Reading a Binder Interface on Rho-Binding Antiterminator

How does a small helical protein hold a surface that is greasy in one place and charged in the next? The target here is the Rho-binding antiterminator from Bacteroidota, or possibly one domain of it. The surface in question combines helices, strands and loops. Nonpolar side chains want to be covered, acidic ones want a partner of opposite charge, and a basic one sits among them. Exposed backbone adds polar groups that can accept or offer hydrogen bonds. A binder must answer all of these at once, and a side chain that suits one neighbor may offend the next.

The structures and the verdicts on binding below are all calculated, and none comes from a laboratory measurement.

Target sequence: MKREPYHPISCDFHSELELLAMRGTACEIVYLDEKDQTRTITDQIADLYTRRKEEFLLLRNGLTIRLDRLVSVNGMALKNYC

Starting binder, a minibinder of 72 residues: GLTAEERRFLEYARYVAQDNRELRRFVDEFARLSAERRRRYGPRRAERALERLMEKDRRAAERRRRYIARHQ

Here is the predicted structure of the unmutated complex.
Amino acid sequence: MKREPYHPISCDFHSELELLAMRGTACEIVYLDEKDQTRTITDQIADLYTRRKEEFLLLRNGLTIRLDRLVSVNGMALKNYC
Amino acid sequence: GLTAEERRFLEYARYVAQDNRELRRFVDEFARLSAERRRRYGPRRAERALERLMEKDRRAAERRRRYIARHQ
Repeated sequence: MKREPYHPISCDFHSELELLAMRGTACEIVYLDEKDQTRTITDQIADLYTRRKEEFLLLRNGLTIRLDRLVSVNGMALKNYC
Repeated sequence: GLTAEERRFLEYARYVAQDNRELRRFVDEFARLSAERRRRYGPRRAERALERLMEKDRRAAERRRRYIARHQ
């Protein structure tokens, strides 16, 4: 699989994700899958972690999403954060 | 109420966060969680998350180092 370079998301958006993970509430997550298709899932963020300078979220169902593949979370669109 | 471990975390977290808006917001949110949620998420996980948030604030990182030195 050919990987796109990771582009860190805004610190403000990252901090919103940390708050959601702390609350443990289900959130609506819109993201681009590995085929660049938009997917929507509702689940709890189980963890946030960094691996090899890339940042990821882990959902309770086991799915991992690289943070720069997120489109929006609970209607908060990544493109609206600097 | 807060457990002893939770109380120790909040003392540390408030010291390093001070008036940093993002860090303070995170710390206050942890303090406002229900007792059940605080225990499930846990103060150790909260500390790791706070440290991820701190990585871009040199002053908070220095306060963390001072705090750790005082409590050895």

The starting binder meets the target mainly through helix 2 and helix 4, with help from helix 3 and the loops on either side of it. On the target, the site includes the helical residues Cys11 to Arg23 and the strand residues Ala46 to Thr50, along with Glu55. Each variant below is compared with the working design, meaning the best design so far, which at first is the starting binder.

1. Problem: Binder residue 45 lies in helix 4. What happens if a mutation removes its side chain altogether, arginine 45 to glycine? Solution: Predicted binding is reduced, so the working design keeps Arg45. In the model, the arginine side chain hydrogen-bonds to the backbone of the target's Ala46. Glycine has no side chain to do this, and no steady contact replaces it. The lost polar contact probably accounts for the result.

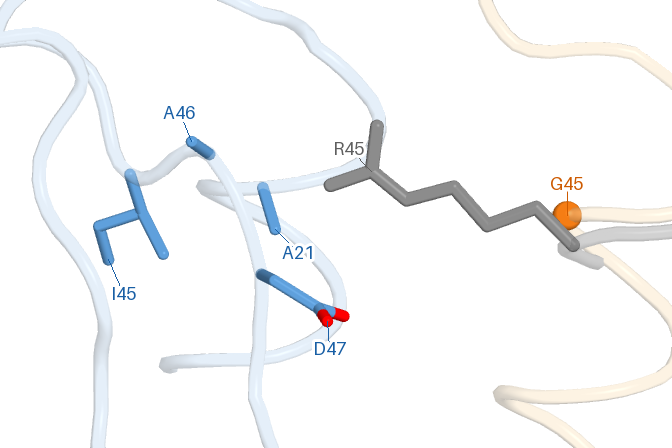
Close-up of arginine 45 to glycine, with the old side chain gray, the new one orange and the target's Ala21, Ile45, Ala46 and Asp47 blue. In every panel, a dashed line is a polar contact in that particular model; the description keeps to bonds found in a majority of the models.

2. Problem: Near the end of helix 2 and in the loop after it, two nonpolar residues can trade sizes: phenylalanine 30 to leucine and leucine 33 to phenylalanine. Is the exchange neutral? Solution: The variant is far less likely to bind, by the model, and neither mutation is kept. Phe30 and Leu33 both rest against the target's Met22. For the variant, the model finds no placement that can be trusted, so its new contacts cannot be read. The swap may upset the fit around that methionine, but the two mutations cannot be judged separately.

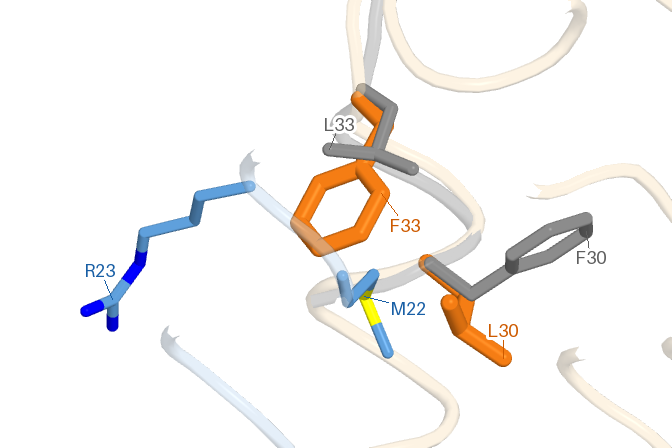
Phenylalanine 30 to leucine and leucine 33 to phenylalanine, laid onto the earlier design's pose near the target's Met22 and Arg23.

3. Problem: Consider two mutations together, tyrosine 41 to methionine in the loop before helix 4 and arginine 52 to tyrosine within that helix. Can a flexible nonpolar chain and an aromatic ring take over? Solution: The variant strongly underperforms in silico, and the working design stays as it was. Tyr41 covers the target's Ala21 and Met22, while Arg52 forms a salt bridge with the target's Glu18 and lies against its Leu48. The variant's own pose is too uncertain to interpret. Tyrosine cannot replace arginine's positive charge, which may contribute, though the pair hides each mutation's share.

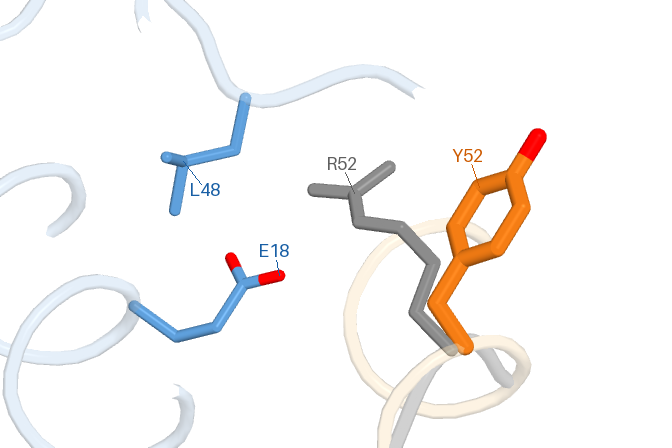
Arginine 52 to tyrosine, laid onto the earlier design's pose beside the target's Glu18 and Leu48.

4. Problem: Residue 26 sits in the middle of helix 2. Would a smaller nonpolar side chain serve as well there, phenylalanine 26 to leucine? Solution: The mutation is predicted to diminish binding severely, and Phe26 remains. The phenylalanine touches the target's Glu18, Leu19 and Met22, whereas the leucine keeps only Met22. Arg45 gains salt bridges with the target's Glu18 and Asp47, but Arg25 loses its contact with Leu19 and Arg52 its contact with Leu48. The likeliest reason is that leucine is too small to cover what the aromatic ring covered.

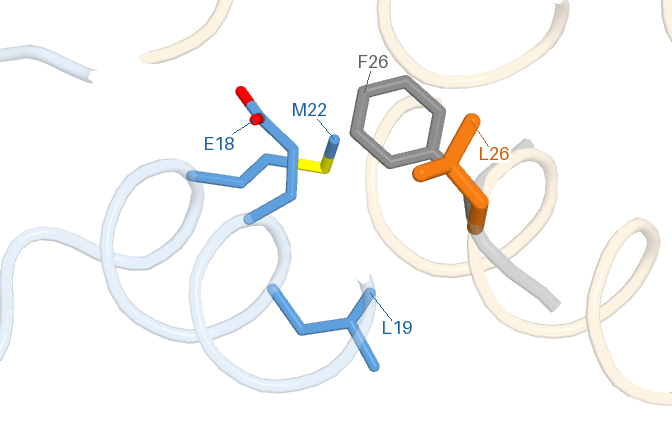
Phenylalanine 26 to leucine, shown with the target's Glu18, Leu19 and Met22.

5. Problem: Return to loop residue 41, this time alone. Can a small side chain with one hydroxyl and one methyl group stand in for the ring, tyrosine 41 to threonine? Solution: In silico, the variant underperforms the working design, which therefore keeps Tyr41. Threonine still reaches the target's Met22 but loses Ala21. Nearby, Arg37 gives up its hydrogen bond to the backbone of Met22 and its contact with the target's Arg23. New contacts appear too, including a salt bridge from Arg45 to the target's Asp47. Losing the broad aromatic surface is a plausible cause.

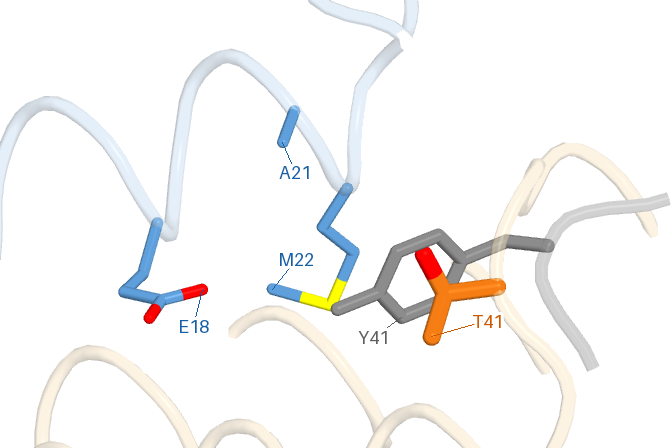
Tyrosine 41 to threonine, shown with the target's Glu18, Ala21 and Met22.

6. Problem: Binder residue 55, in helix 4, is acidic. What does reversing its charge do, glutamate 55 to arginine? Solution: Predicted binding is improved, and Arg55 is carried forward into the working design. The old glutamate makes no steady contact with the target. The new arginine makes only light contact with the target's Thr50 and Glu55. A positive charge suits an acidic neighbor better than a negative one does, which may explain the gain, although contacts this slight are thin evidence.

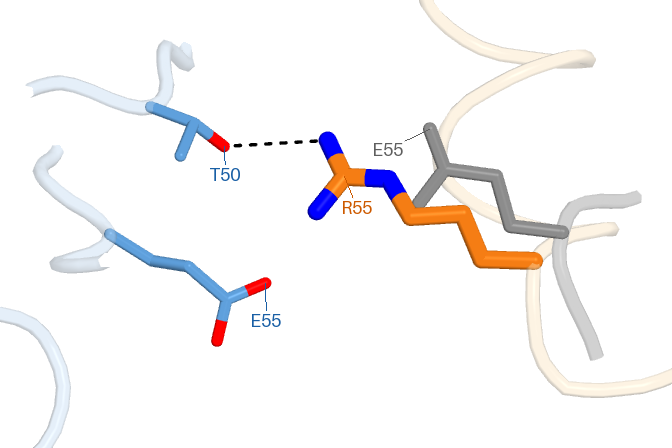
Glutamate 55 to arginine, shown with the target's Thr50 and Glu55.

7. Problem: Two mutations again fall at separate places, leucine 33 to phenylalanine in the loop after helix 2 and leucine 53 to glutamate in helix 4. Does the interface accept a larger ring and a new negative charge? Solution: By the model, this variant is much less likely to bind, and both leucines stay. Leu33 rests on the target's Met22, and Leu53 lies against its Ser15 and Glu18. No reliable pose shows what the replacements do. A glutamate beside the target's Glu18 would risk repulsion, but the pairing leaves the blame unassigned.

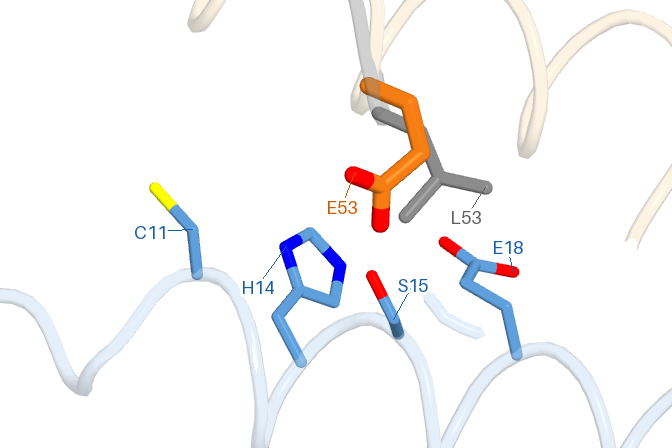
Leucine 53 to glutamate, laid onto the earlier design's pose near the target's Cys11, His14, Ser15 and Glu18.

8. Problem: What if the loop tyrosine becomes a small amide while a nearby arginine becomes the other long basic residue, tyrosine 41 to asparagine with arginine 45 to lysine? Solution: The two mutations together are predicted to weaken binding greatly, and neither is adopted. In the working design, Tyr41 covers the target's Ala21 and Met22, and Arg45 hydrogen-bonds to the backbone of Ala46. The variant's placement is not dependable enough to show what survives. Asparagine offers less nonpolar surface than tyrosine, a possible reason, but this pair alone cannot say whether the lysine also matters.

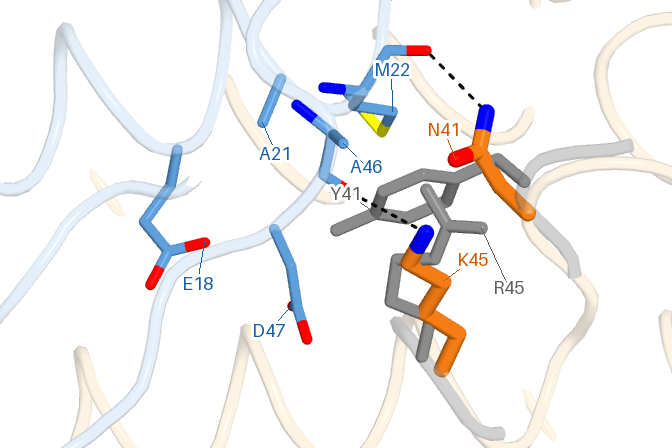
Tyrosine 41 to asparagine and arginine 45 to lysine, shown with the target's Glu18, Ala21, Met22, Ala46 and Asp47.

9. Problem: Helix 3 contributes one long basic side chain to the interface. Can a purely nonpolar one replace it, arginine 37 to isoleucine? Solution: Predicted binding is sharply reduced, and Arg37 is retained. Its side chain hydrogen-bonds to the backbone of the target's Ala21, Met22 and Arg23, and it also lies against Arg23. The model gives no trustworthy pose for the isoleucine variant. Isoleucine's side chain cannot form hydrogen bonds, so the loss of that polar anchoring is the probable cause.

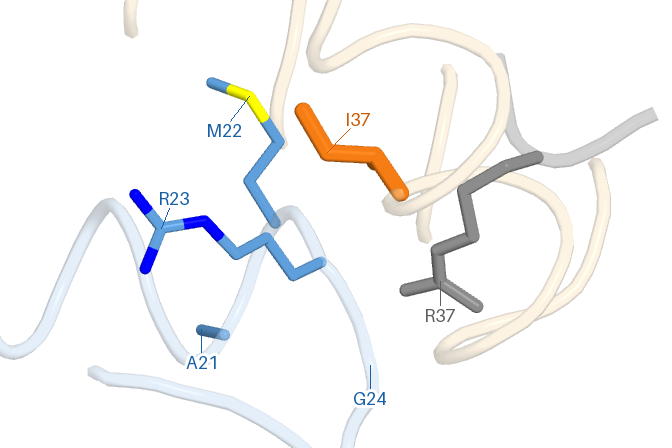
Arginine 37 to isoleucine, laid onto the earlier design's pose near the target's Ala21, Met22, Arg23 and Gly24.

10. Problem: Further along helix 4, a lysine meets the target's surface. Would a branched, uncharged side chain do better, lysine 56 to isoleucine? Solution: The variant is less likely to bind, by the model, and Lys56 stays. Both side chains touch the target's Cys11, so that contact does not separate them. Leu53 gains the target's His14, while Glu22 loses its hydrogen bond to Ser15. Giving up a positive charge near an acidic surface may be what costs the variant.

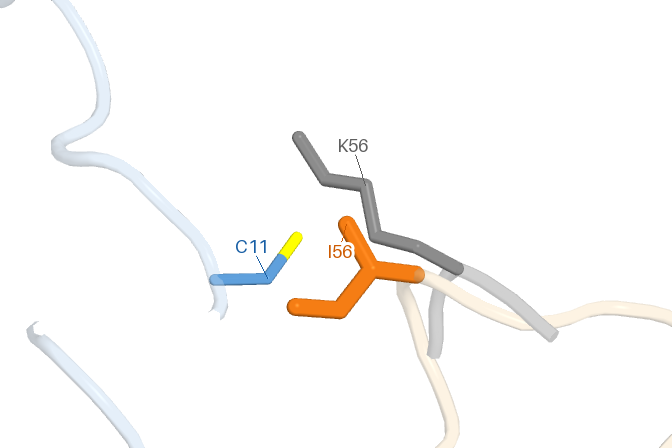
Lysine 56 to isoleucine, shown with the target's Cys11.

11. Problem: Residue 29, in helix 2, is acidic and faces both nonpolar and basic neighbors. Could an aromatic ring satisfy them, glutamate 29 to tyrosine? Solution: The mutation is predicted to harm binding badly, so Glu29 is kept. The glutamate forms a salt bridge with the target's Arg23 and also touches Leu19 and Met22. With tyrosine, the model cannot settle on a convincing pose. Tyrosine lacks the negative charge that pairs with Arg23, and this is the simplest explanation on offer.

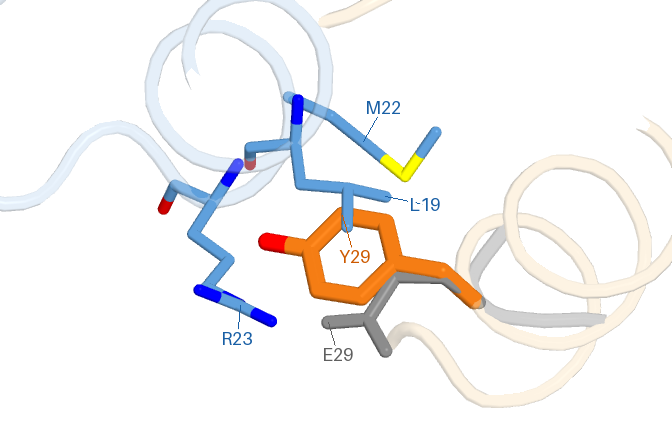
Glutamate 29 to tyrosine, laid onto the earlier design's pose near the target's Leu19, Met22 and Arg23.

12. Problem: Leucine and methionine are both nonpolar and not far apart in size. Are they interchangeable in the loop after helix 2, leucine 33 to methionine? Solution: Not in the prediction: the variant falls far behind the working design, which keeps Leu33. Yet both side chains lie against the target's Met22, and Glu29 even gains a contact with the target's Arg23. The contacts do not explain so large a drop.

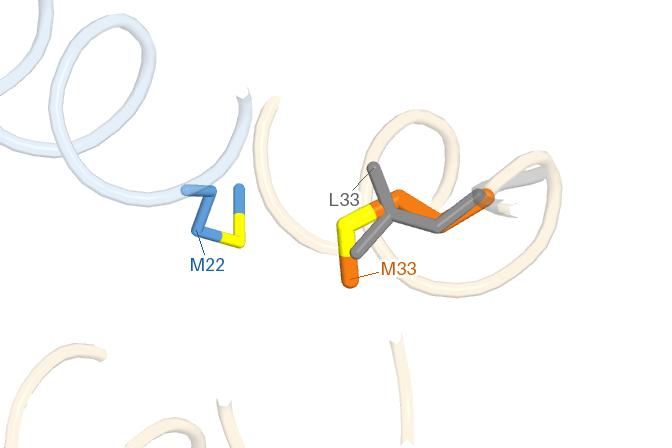
Leucine 33 to methionine, shown with the target's Met22.

13. Problem: Next come two reductions in size, phenylalanine 30 to leucine in helix 2 and lysine 56 to valine in helix 4. Does the interface tolerate both at once? Solution: Predicted binding falls steeply, and neither mutation is carried forward. Leu30 still reaches the target's Met22, but Val56 only grazes Cys11, where the lysine made firmer contact. Elsewhere, Arg52 loses its salt bridge with the target's Glu18 and Glu22 its hydrogen bond to Ser15, while Tyr41 gains a hydrogen bond to Glu18. Valine is shorter and uncharged, which may matter, but the two effects remain entangled.

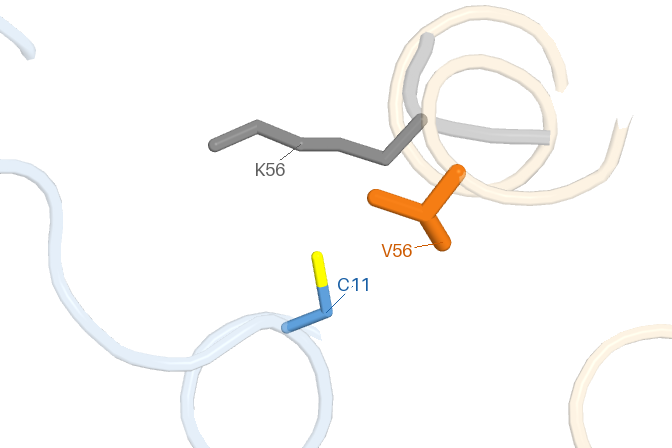
Lysine 56 to valine, shown with the target's Cys11.

14. Problem: Asparagine at position 41 has so far been seen only alongside another mutation. What does tyrosine 41 to asparagine do by itself? Solution: It is enough on its own to make predicted binding much worse, and Tyr41 remains. The contacts with the target's Ala21 and Met22 belong to the tyrosine, and the asparagine variant has no pose firm enough to compare. A small polar amide is probably a poor cover for a nonpolar patch. The lysine that accompanied it earlier is therefore not needed to explain that loss, and its own effect stays unknown.

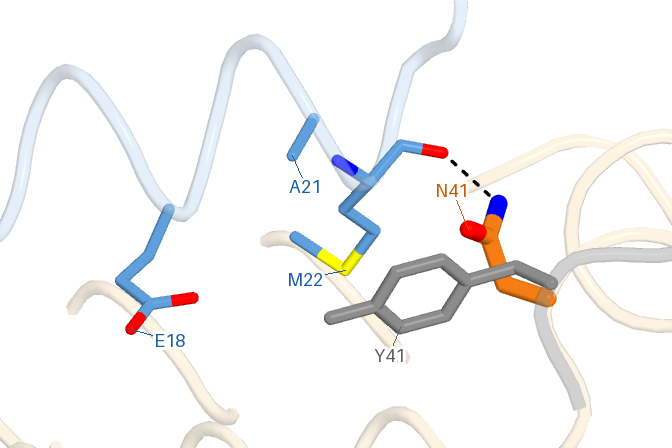
Tyrosine 41 to asparagine, shown with the target's Glu18, Ala21 and Met22.

15. Problem: How much depends on the sign of the charge at residue 52 in helix 4? Arginine 52 to glutamate reverses it. Solution: In silico, the variant underperforms by a wide margin, and Arg52 stays. The arginine pairs with the target's Glu18, hydrogen-bonds to the backbone of Leu48 and lies against that leucine's side chain. No settled pose emerges for the glutamate. Negative charge facing the target's Glu18 would replace attraction with repulsion, a likely reason for the fall.

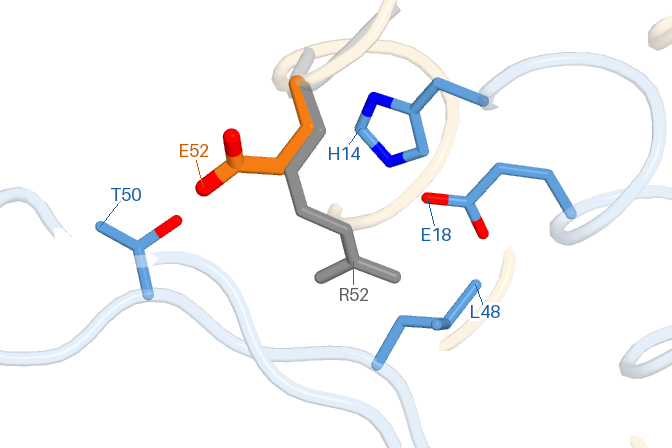
Arginine 52 to glutamate, laid onto the earlier design's pose near the target's His14, Glu18, Leu48 and Thr50.

16. Problem: Residue 22, in helix 2, is also acidic. What follows if its charge is reversed, glutamate 22 to arginine? Solution: The mutation is predicted to boost binding, and Arg22 joins Arg55 in the working design. The glutamate hydrogen-bonds to the target's Ser15 but sits close to Asp12, where like charges repel. The arginine forms a salt bridge with Asp12 and touches Cys11 and Ser15. Arg37 loses its hydrogen bond to the backbone of Ala21, evidently a tolerable cost. Turning repulsion into attraction is the likely source of the gain.

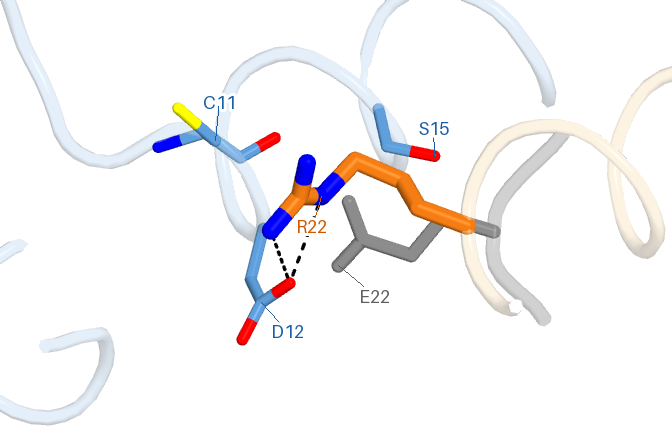
Glutamate 22 to arginine, shown with the target's Cys11, Asp12 and Ser15.

17. Problem: Binder residue 25, one helical turn or so from residue 22, has both acidic and nonpolar target neighbors. Would an aromatic side chain be the better compromise, arginine 25 to phenylalanine? Solution: Predicted binding is reduced, and Arg25 is kept. Both side chains touch the target's Leu19, but only the arginine forms a salt bridge with Glu16. Its closeness to the target's Arg23, a like charge, disappears too, without rescuing the variant. Lys56 also loses its salt bridge with the target's Glu55. The missing charge pair with Glu16 fits the decline.

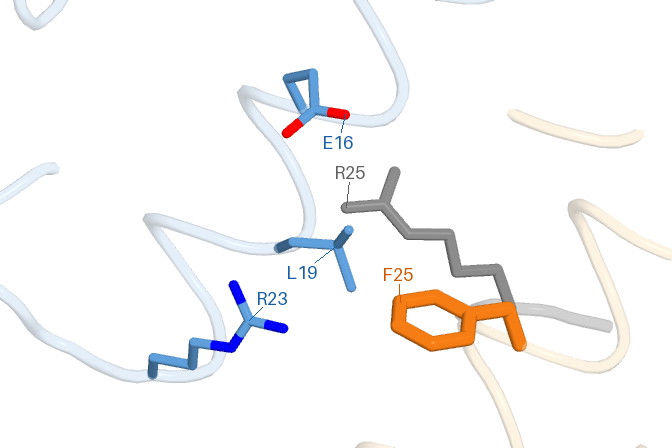
Arginine 25 to phenylalanine, shown with the target's Glu16, Leu19 and Arg23.

18. Problem: Can the loop position before helix 4 carry a negative charge, tyrosine 41 to glutamate? Solution: The variant is far less likely to bind, by the model, and the tyrosine stays in place. Tyr41 covers the target's Ala21 and Met22, and the glutamate variant yields no pose worth reading in detail. A charged side chain is a poor match for nonpolar neighbors, and it lacks the ring's surface. That reading also suits the losses with threonine and asparagine here.

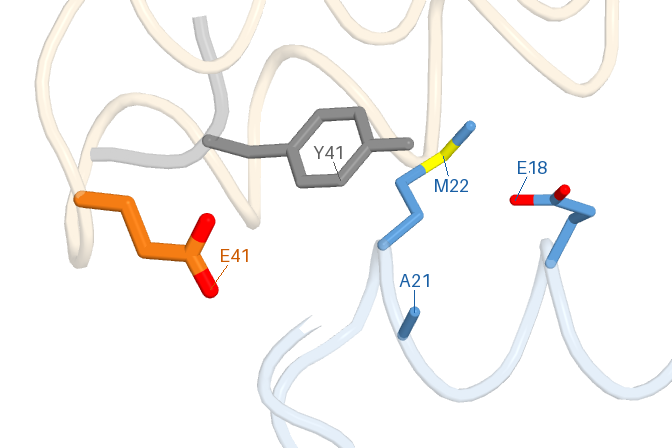
Tyrosine 41 to glutamate, laid onto the earlier design's pose near the target's Glu18, Ala21 and Met22.

19. Problem: Finally, pair a mutation in helix 1, alanine 13 to glycine, with one in helix 4, arginine 45 to glutamine. What do a bare position and a shorter, uncharged amide bring? Solution: The variant outperforms the working design in silico, and both mutations are carried forward. Residue 13 has no steady target contact before or after. Gln45 keeps the hydrogen bond to the backbone of the target's Ala46 and adds a hydrogen bond to Asp47. Arg48 and Arg52 gain salt bridges with Asp47 as well. These contacts offer a plausible reason, but the glycine's share is untested.

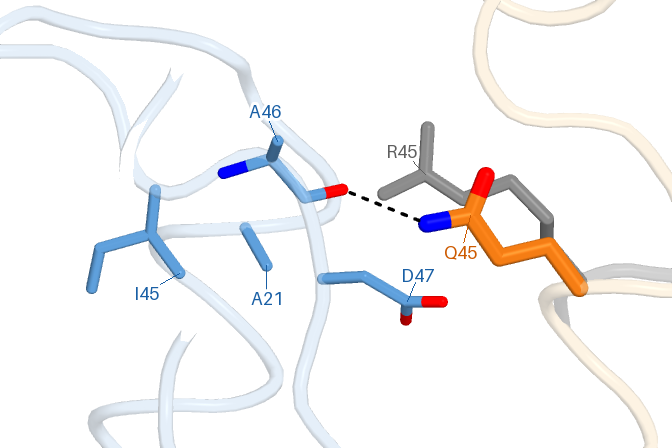
Arginine 45 to glutamine, shown with the target's Ala21, Ile45, Ala46 and Asp47.

The overall best is this last variant, which carries glycine 13, arginine 22, glutamine 45 and arginine 55. It is predicted to bind far better than the starting binder.

Final binder: GLTAEERRFLEYGRYVAQDNRRLRRFVDEFARLSAERRRRYGPRQAERALERLMRKDRRAAERRRRYIARHQ

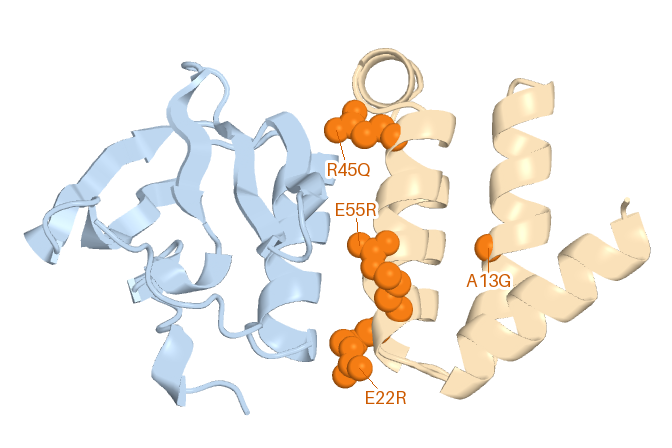
The whole final complex, with the target pale blue, the binder pale orange and the side chains that differ from the start as orange spheres.

What, then, does this target want from a binder? The predictions favor a nonpolar center ringed by well-placed charges. At the center, the target's Leu19, Met22 and Ala21 call for Phe26, Leu33 and Tyr41. Leucine at 26 and methionine at 33 are predicted to cost a great deal, so being nonpolar is not sufficient. At 41, threonine, asparagine and glutamate all lose. Phe30 and Leu53 also belong to this surface, but they were changed only in company, so the case for them is weaker.

Around the center, the predictions favor positive charge opposite the target's acids: Arg22 near Asp12, Arg25 near Glu16, and Arg52 near Glu18 and Asp47. Arg55 and Lys56, close to the target's Glu55, fit the same pattern, though the contacts of Arg55 are slight. The target's Arg23 asks for the opposite, a negative charge, which Glu29 supplies.

Exposed backbone needs side chains that can hydrogen-bond. Arg37 serves the stretch around Met22, and residue 45 serves Ala46. At 45, glycine is too little, while glutamine appears in the best design, with the caution that it arrived together with glycine 13.

The main things to avoid are acidic side chains facing the target's acids, small or polar replacements for Tyr41, and nonpolar replacements for the arginines at 25 and 37.